Substitutions in a minibinder against an MbtH-like protein

The binder covered a surface of its target, an MbtH-like domain-containing protein from Actinomycetes, made up of short strands, several tryptophan-bearing stretches, surrounding loops and the edges of helices. All structures and binding effects came from model predictions, and experiments might show something different.

Target sequence: MATNPFEDENGSYLVLVNAEGQHSLWPSFVEVPAGWERAFGEDTRQACLDYVEQNWTDMRPKSLIEAMDAQHTGA

Starting binder, 92 residues: MSIKIVNTKTDENGITTVDVEYNGIKFEVYYFKEYDVIQAFAYNENGDAIKMIMAVNGKKLEIVKAKSSGTGLITKETVKEVLEEVLEILQQ

Predicted complex (target, then binder):
Amino acid sequence: MATNPFEDENGSYLVLVNAEGQHSLWPSFVEVPAGWERAFGEDTRQACLDYVEQNWTDMRPKSLIEAMDAQHTGA
Amino acid sequence: MSIKIVNTKTDENGITTVDVEYNGIKFEVYYFKEYDVIQAFAYNENGDAIKMIMAVNGKKLEIVKAKSSGTGLITKETVKEVLEEVLEILQQ
Repeated sequence: MATNPFEDENGSYLVLVNAEGQHSLWPSFVEVPAGWERAFGEDTRQACLDYVEQNWTDMRPKSLIEAMDAQHTGA
Repeated sequence: MSIKIVNTKTDENGITTVDVEYNGIKFEVYYFKEYDVIQAFAYNENGDAIKMIMAVNGKKLEIVKAKSSGTGLITKETVKEVLEEVLEILQQ
């Protein structure tokens, strides 16, 4: 059994987003890594998870979306 | 299991990033050794995607959170199996 800061139900969290639109739950006390920006929080774990569920529904990285759109449009 | 490790690097904060390919699926793996956590993003060219947070427990991974979109073809079980192989390689 291991408990880490990403599993602390009583902790404070952020939601981070990178340039590809990928989202990550993040403990508020852990340094934000390069390439990620705060999109939501600081809030409860559940509030941050709800944010991710509501705002990251198409989970394809943006570069993949662009490649697939270019292939479909034949531009 | 025939996984292909495409790239590995570790930054100054000790976060190891691994790019992996397996069975038409690309994995972007973030290993946070200090916290015993792996986060992984996996997707294929058909637009299926999954993100997982897993706790490192020795040589095994325990799923903390999984979120997916698309057809469900990329399962959390497949991701876990692939990343346990990656973890073994990184722990050597």

The starting binder laid a sheet across this surface. Its F32 and F41 met target tryptophans, its Y43 rested against target P61 and L64, and its E28, Q39, K51, K67 and S69 made polar contacts. Every substitution below was in the binder, and each mutant was built from and compared with the running best, initially the starting design.

The first mutant, A55G/S68E/S69L, was predicted to bind worse. Binder S69 had hydrogen-bonded to the backbone of target M59, which a leucine side chain cannot do. All three positions lost steady contact and the binder shifted, so the missing bond was only one possible cause. The starting design was retained.

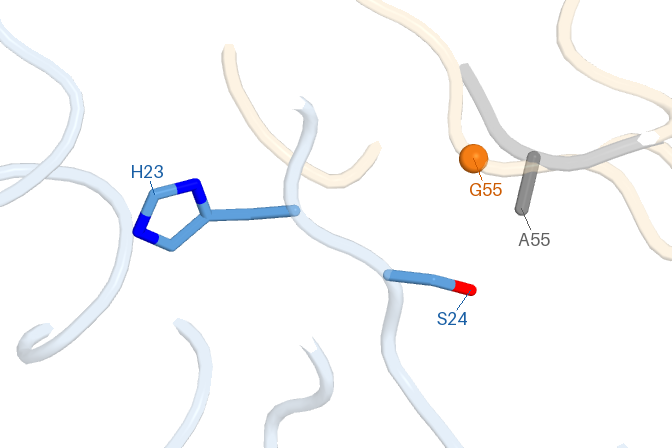
A55G near target H23 and S24, with the old binder overlaid on the new pose, the old side chain in gray, the new in orange and target residues in blue. The close-ups each come from a single predicted structure, whose polar contacts are dashed; the text counts only contacts that most of the models share.

V37M/I50F/K51T was expected to make little difference. Binder M37 kept target F6 and exchanged N4 for W26, while F50 remained peripheral. Threonine at 51 gave up the lysine's hydrogen bond to the target H23 backbone but stayed against W56 and reached M59. Gains and losses may have balanced, and the mutant was not adopted.

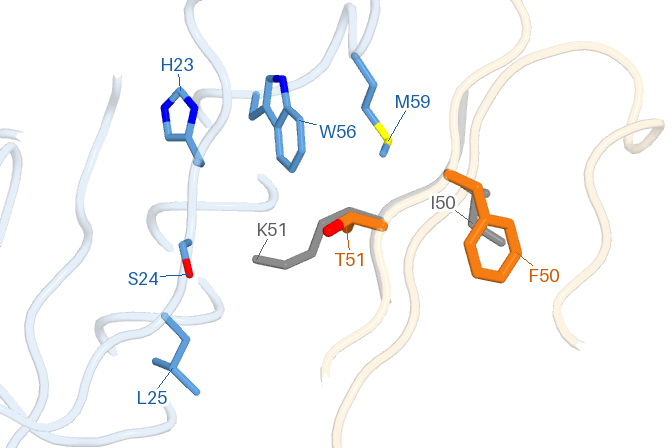
K51T and I50F with target H23, S24, L25, W56 and M59.

Predicted binding was also about the same for V37A/Y43H/I50V, which was set aside. The smaller A37 lost target N4 but still touched F6, which binder I53 now also met. Histidine at 43 preserved the tyrosine's contacts with target P61 and L64, suggesting that another flat ring could serve there.

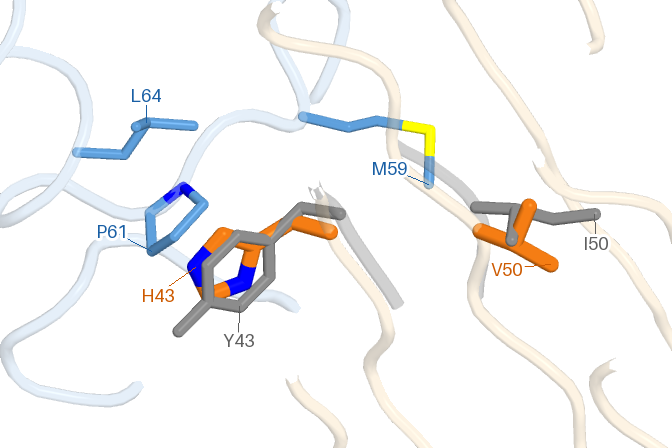
Y43H and I50V with target M59, P61 and L64.

A49T/A55R/S69Q was expected to be a stronger binder and became the running best. On the fifth strand, T49 extended its contact from target M59 to R60, and R55 formed a salt bridge with target E7, which alanine had only grazed. On the sixth, the longer Q69 kept the hydrogen bond to the target M59 backbone and added another to that of T57. Binder N13 also reached target E31. Any of these gains could have contributed.

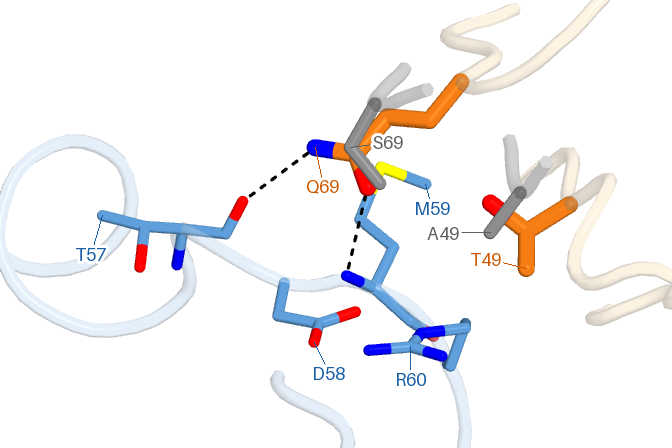
S69Q and A49T beside target T57, D58, M59 and R60.

F32Q/E45D/Q69D was predicted to bind far worse, and no reliable complex emerged. Binder F32 had lain against target W26, a surface probably less suited to polar glutamine. Aspartate at 69 could not donate the glutamine's hydrogen bonds to the target backbone, whereas position 45 had been marginal. These explanations rested on the earlier contacts alone.

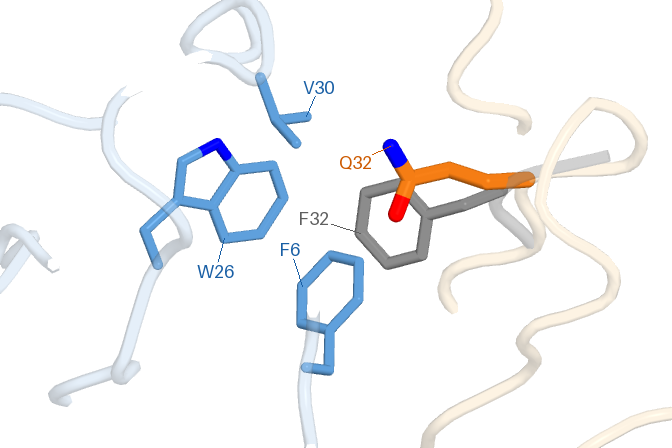
F32Q overlaid on the earlier pose, with target F6, W26 and V30.

A large loss of binding was expected from F32I/F41M/G47L, whose placement was also uncertain. It removed the binder ring beside target W26 and the one on the fourth strand that met Q22, W36 and W56. Leucine also added bulk where glycine had skimmed target R60, L64 and M68. The effects could not be separated.

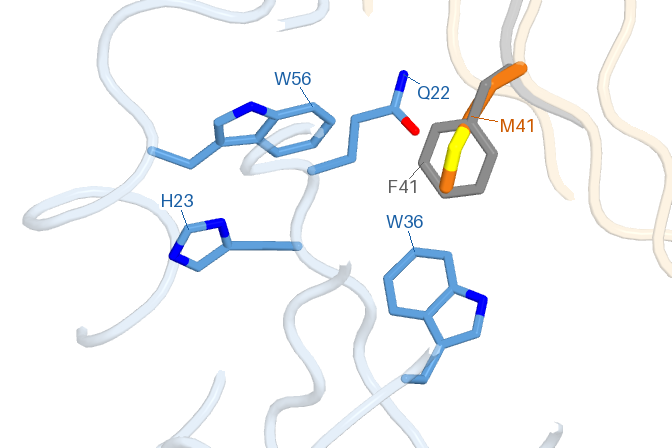
F41M with target Q22, H23, W36 and W56.

F41A/R55T/Q69M was expected to be a much weaker binder and had no dependable binding mode. Alanine could not fill the space of the F41 ring, threonine lacked the charge to pair with target E7, and methionine could not replace the hydrogen bonds to target T57 and M59.

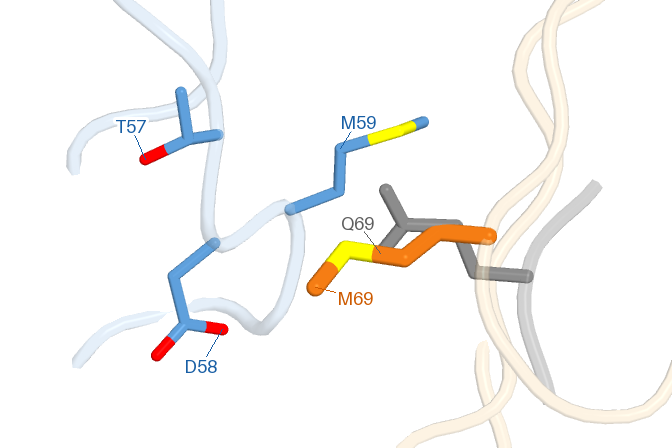
Q69M beside target T57, D58 and M59.

The N46D/G47D/Q69N mutant was predicted to bind worse. Binder D47 gained a salt bridge with target R60 but sat near the like charge of D58. Asparagine at 69, shorter than glutamine, lost steady contact with the target, as did D46. The binder shifted, gaining contacts with target R45 and E53 but losing its hydrogen bond to H23. The new ion pairs apparently did not compensate.

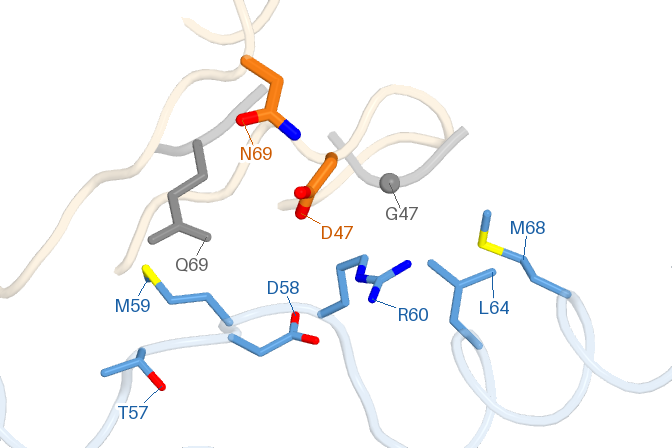
G47D and Q69N with target T57, D58, M59, R60, L64 and M68.

F41Q/R55I/K67V was expected to hurt greatly, and the complex could not be modelled with confidence. A polar amide replaced the ring between target W36 and W56, and isoleucine removed the charge facing target E7. Valine also shortened a side chain that had reached target M59.

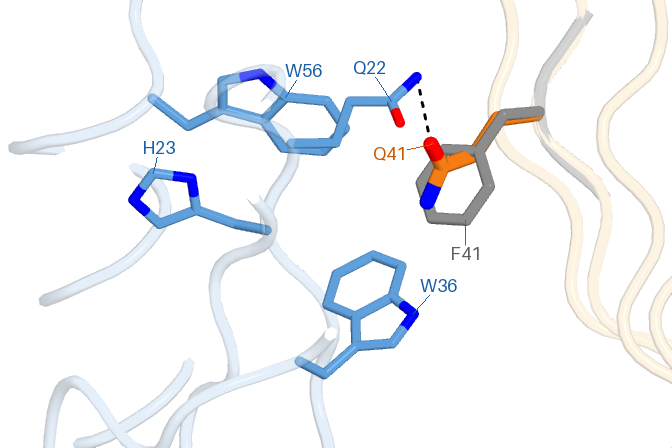
F41Q among target Q22, H23, W36 and W56.

Weaker binding was predicted for E28T/T49F/K67R. Threonine at 28 lost the glutamate's hydrogen bond to target Q22. The bulky F49 kept target M59 and traded R60 for W56 and P61, while R67 stayed against M59. Binder Q69 switched a hydrogen bond from target T57 to D58. The added hydrophobic contact seemed insufficient to offset the polar changes.

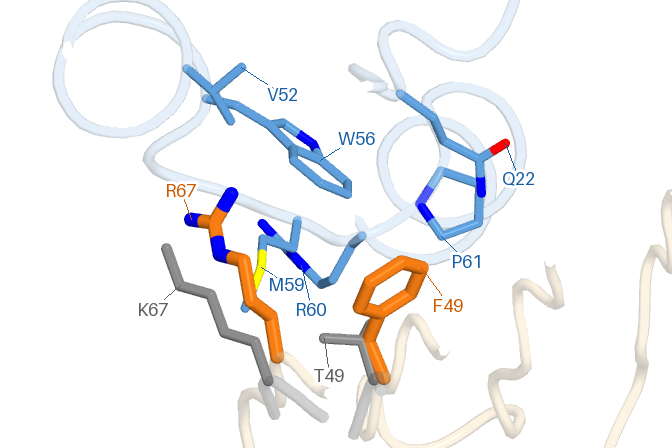
T49F and K67R with target Q22, V52, W56, M59, R60 and P61.

Y43I/N44F/T49S was predicted to bind much worse, with no trustworthy placement. Unlike the earlier histidine, isoleucine offered no flat ring to target P61 and L64. Serine removed a methyl group beside target M59 and R60, and phenylalanine enlarged a position at the interface edge. Loss of the ring was a plausible but unisolated cause.

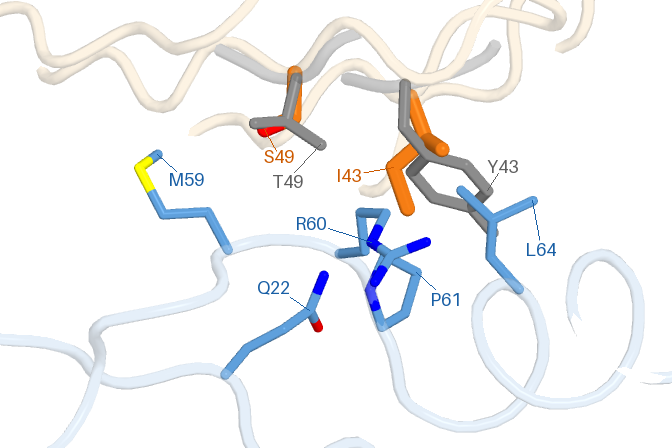
Y43I and T49S overlaid on the earlier pose, with target Q22, M59, R60, P61 and L64.

For Q39L/N46Q/T49Q, the expectation was a far weaker binder. Leucine at 39 lost the hydrogen bond to target S24 and only brushed the surface, whereas positions 46 and 49 kept their previous contacts. Binder K51 also lost its bond to target H23, Y43 left target L64, and Y35 left target F6. This suggested that Q39 helped seat the sheet.

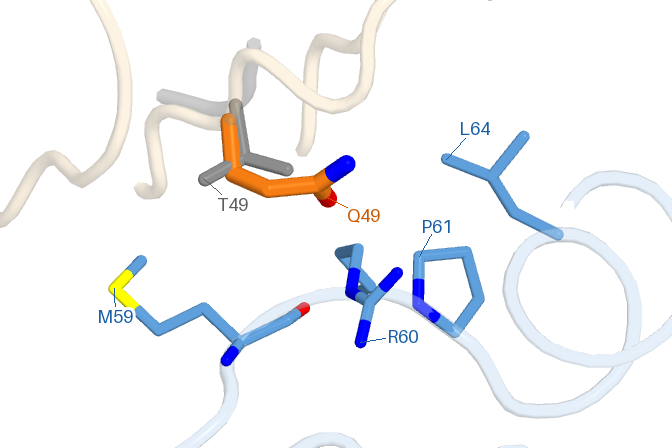
T49Q with target M59, R60, P61 and L64.

N44D/E45P/I50P was expected to hurt severely, and no convincing complex was obtained. The original residues had only fringe contacts with target M59, L64 and M68, which did not explain the result. Proline lacks a backbone NH, so at position 50 it may have disrupted the binder's fifth strand.

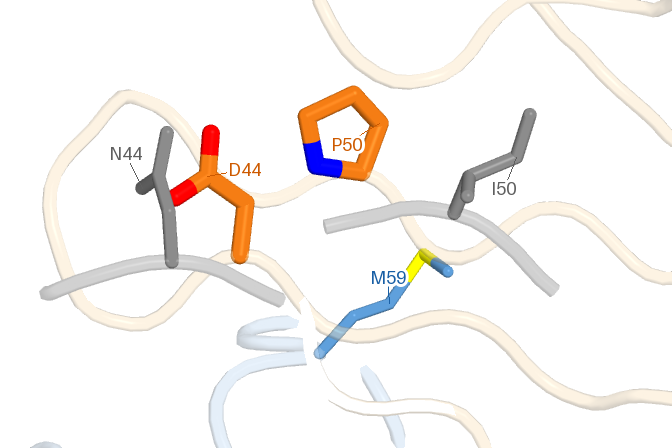
I50P and N44D overlaid on the earlier pose, near target M59.

F41M/I50M/V64Y was predicted to bind worse. Methionine at 41 retained target Q22 but lost W36 and W56, suggesting that a flexible chain was a poor substitute for the ring. Binder M50 made no lasting contact, and Q69 again exchanged target T57 for D58. Binder Y64 kept target E7 and added a hydrogen bond to R45, without rescuing the mutant.

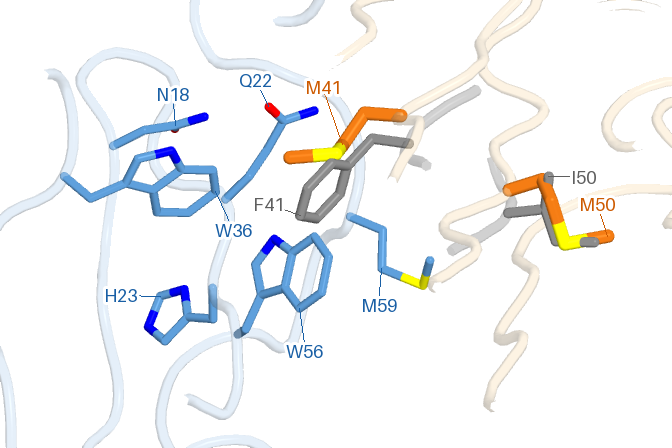
F41M and I50M with target N18, Q22, H23, W36, W56 and M59.

Much weaker binding was expected of N13V/T49I/K51G. Binder V13 and I49 kept their predecessors' partners, but glycine at 51 lost both the target H23 hydrogen bond and the W56 contact. Binder Q69 also lost its bond to target T57. Because the near-neutral mutant containing K51T had kept W56, leaving that tryptophan uncovered, or loosening the strand with glycine, may have mattered more than the H23 bond.

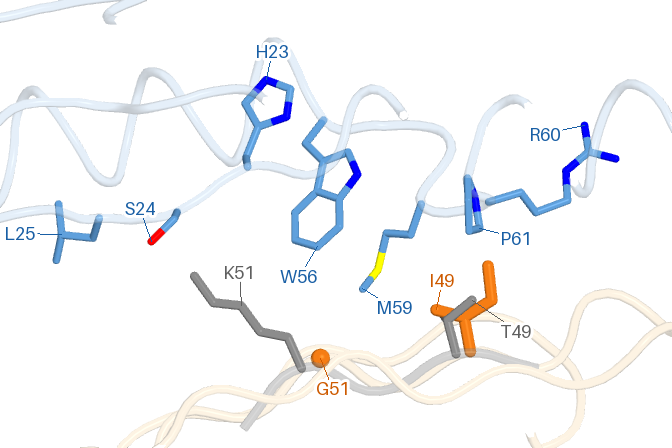
K51G and T49I with target H23, S24, L25, W56, M59, R60 and P61.

Y30R/F41L/Y43R was predicted to bind far worse and could not be placed reliably. Binder Y30 and F41 had both met target W36, and Y43 had covered target P61 and L64. Replacing these rings with arginines and a leucine probably spoiled the fit to largely nonpolar surfaces.

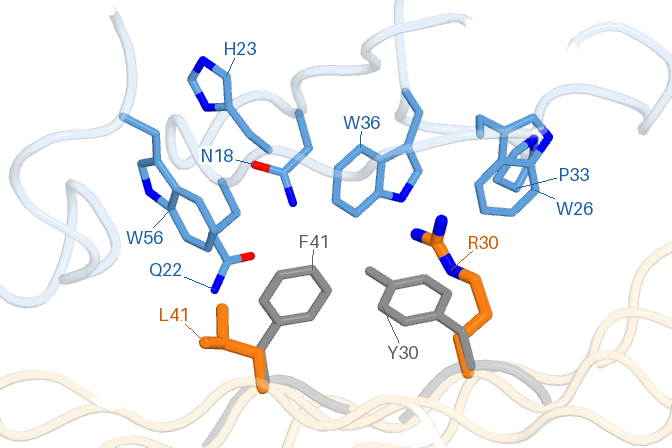
Y30R and F41L overlaid on the earlier pose, with target Q22, W26, P33, W36 and W56.

F32L/K59D/V64I was expected to help greatly and became the running best. Leucine on the third strand kept target W26 and also engaged F6, perhaps fitting between their rings better than phenylalanine had. Binder I64 touched target E7 as valine had, and neither lysine nor aspartate at binder loop position 59 made steady contact. The contacts did not fully explain so large a gain, and no substitution was tested alone.

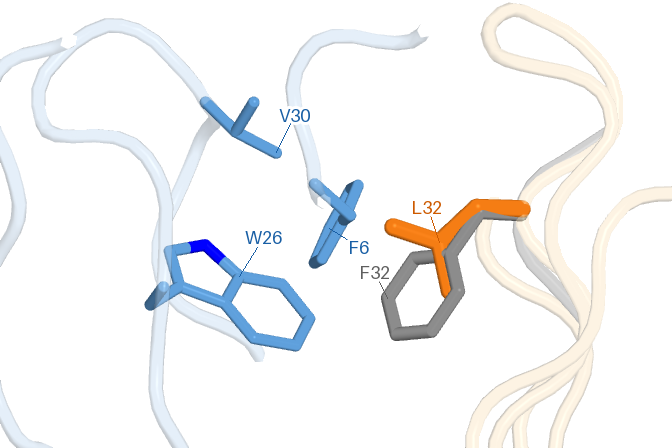
F32L with target F6, W26 and V30.

Y30F/F41N/E45H was expected to be a much weaker binder and was not kept. Without its hydroxyl, binder residue 30 lost a hydrogen bond to target W36, although the ring stayed there and reached P33. Asparagine at 41 kept target Q22 but lost H23, W36 and W56, while H45 remained peripheral. Both changes around target W36 plausibly contributed.

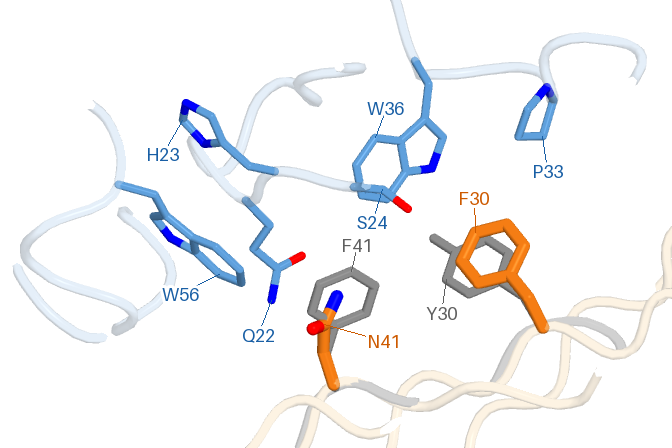
F41N and Y30F with target Q22, H23, S24, P33, W36 and W56.

The best design overall combined A49T/A55R/S69Q with F32L/K59D/V64I. It was predicted to bind far better than the starting design, with a confidently modelled interface.

Final binder: MSIKIVNTKTDENGITTVDVEYNGIKFEVYYLKEYDVIQAFAYNENGDTIKMIMRVNGDKLEIIKAKSQGTGLITKETVKEVLEEVLEILQQ

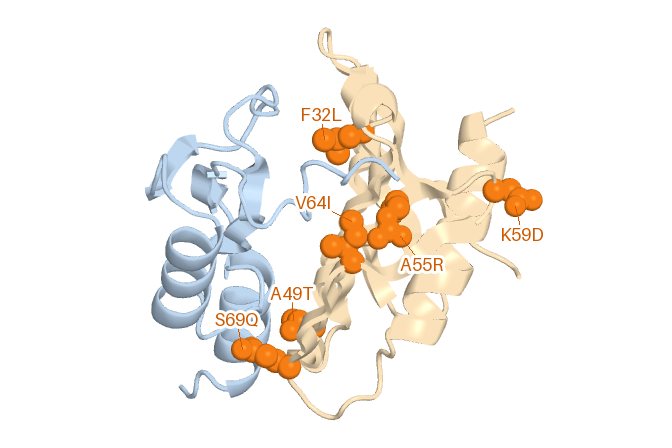
The final complex, with the target in pale blue, the binder in pale orange and side chains that differ from the start as orange spheres.

Taken together, the predictions favored a sheet with hydrophobic side chains against the target's aromatic residues. Phenylalanine at binder position 41 met target W36 and W56, and every mutant replacing it was predicted to bind worse, though each carried other changes. The preferred design also had tyrosine at 30 bonded to target W36, leucine at 32 against target F6 and W26, and a ring at 43 over target P61 and L64. Around these, the predictions favored E28 and Q39 for hydrogen bonds to target Q22 and S24, a side chain at 51 covering target W56, and threonine at 49 beside target M59 and R60. Arginine at 55 suited target E7, and glutamine at 69 had the reach and donor group for the target T57 and M59 backbone.

Binder positions 37 and 50 appeared to tolerate some variation in hydrophobic size. The predictions argued against small or polar replacements at 41, nonpolar residues at 39 or 69, an acid near target D58, and glycine or proline substitutions within the fifth strand.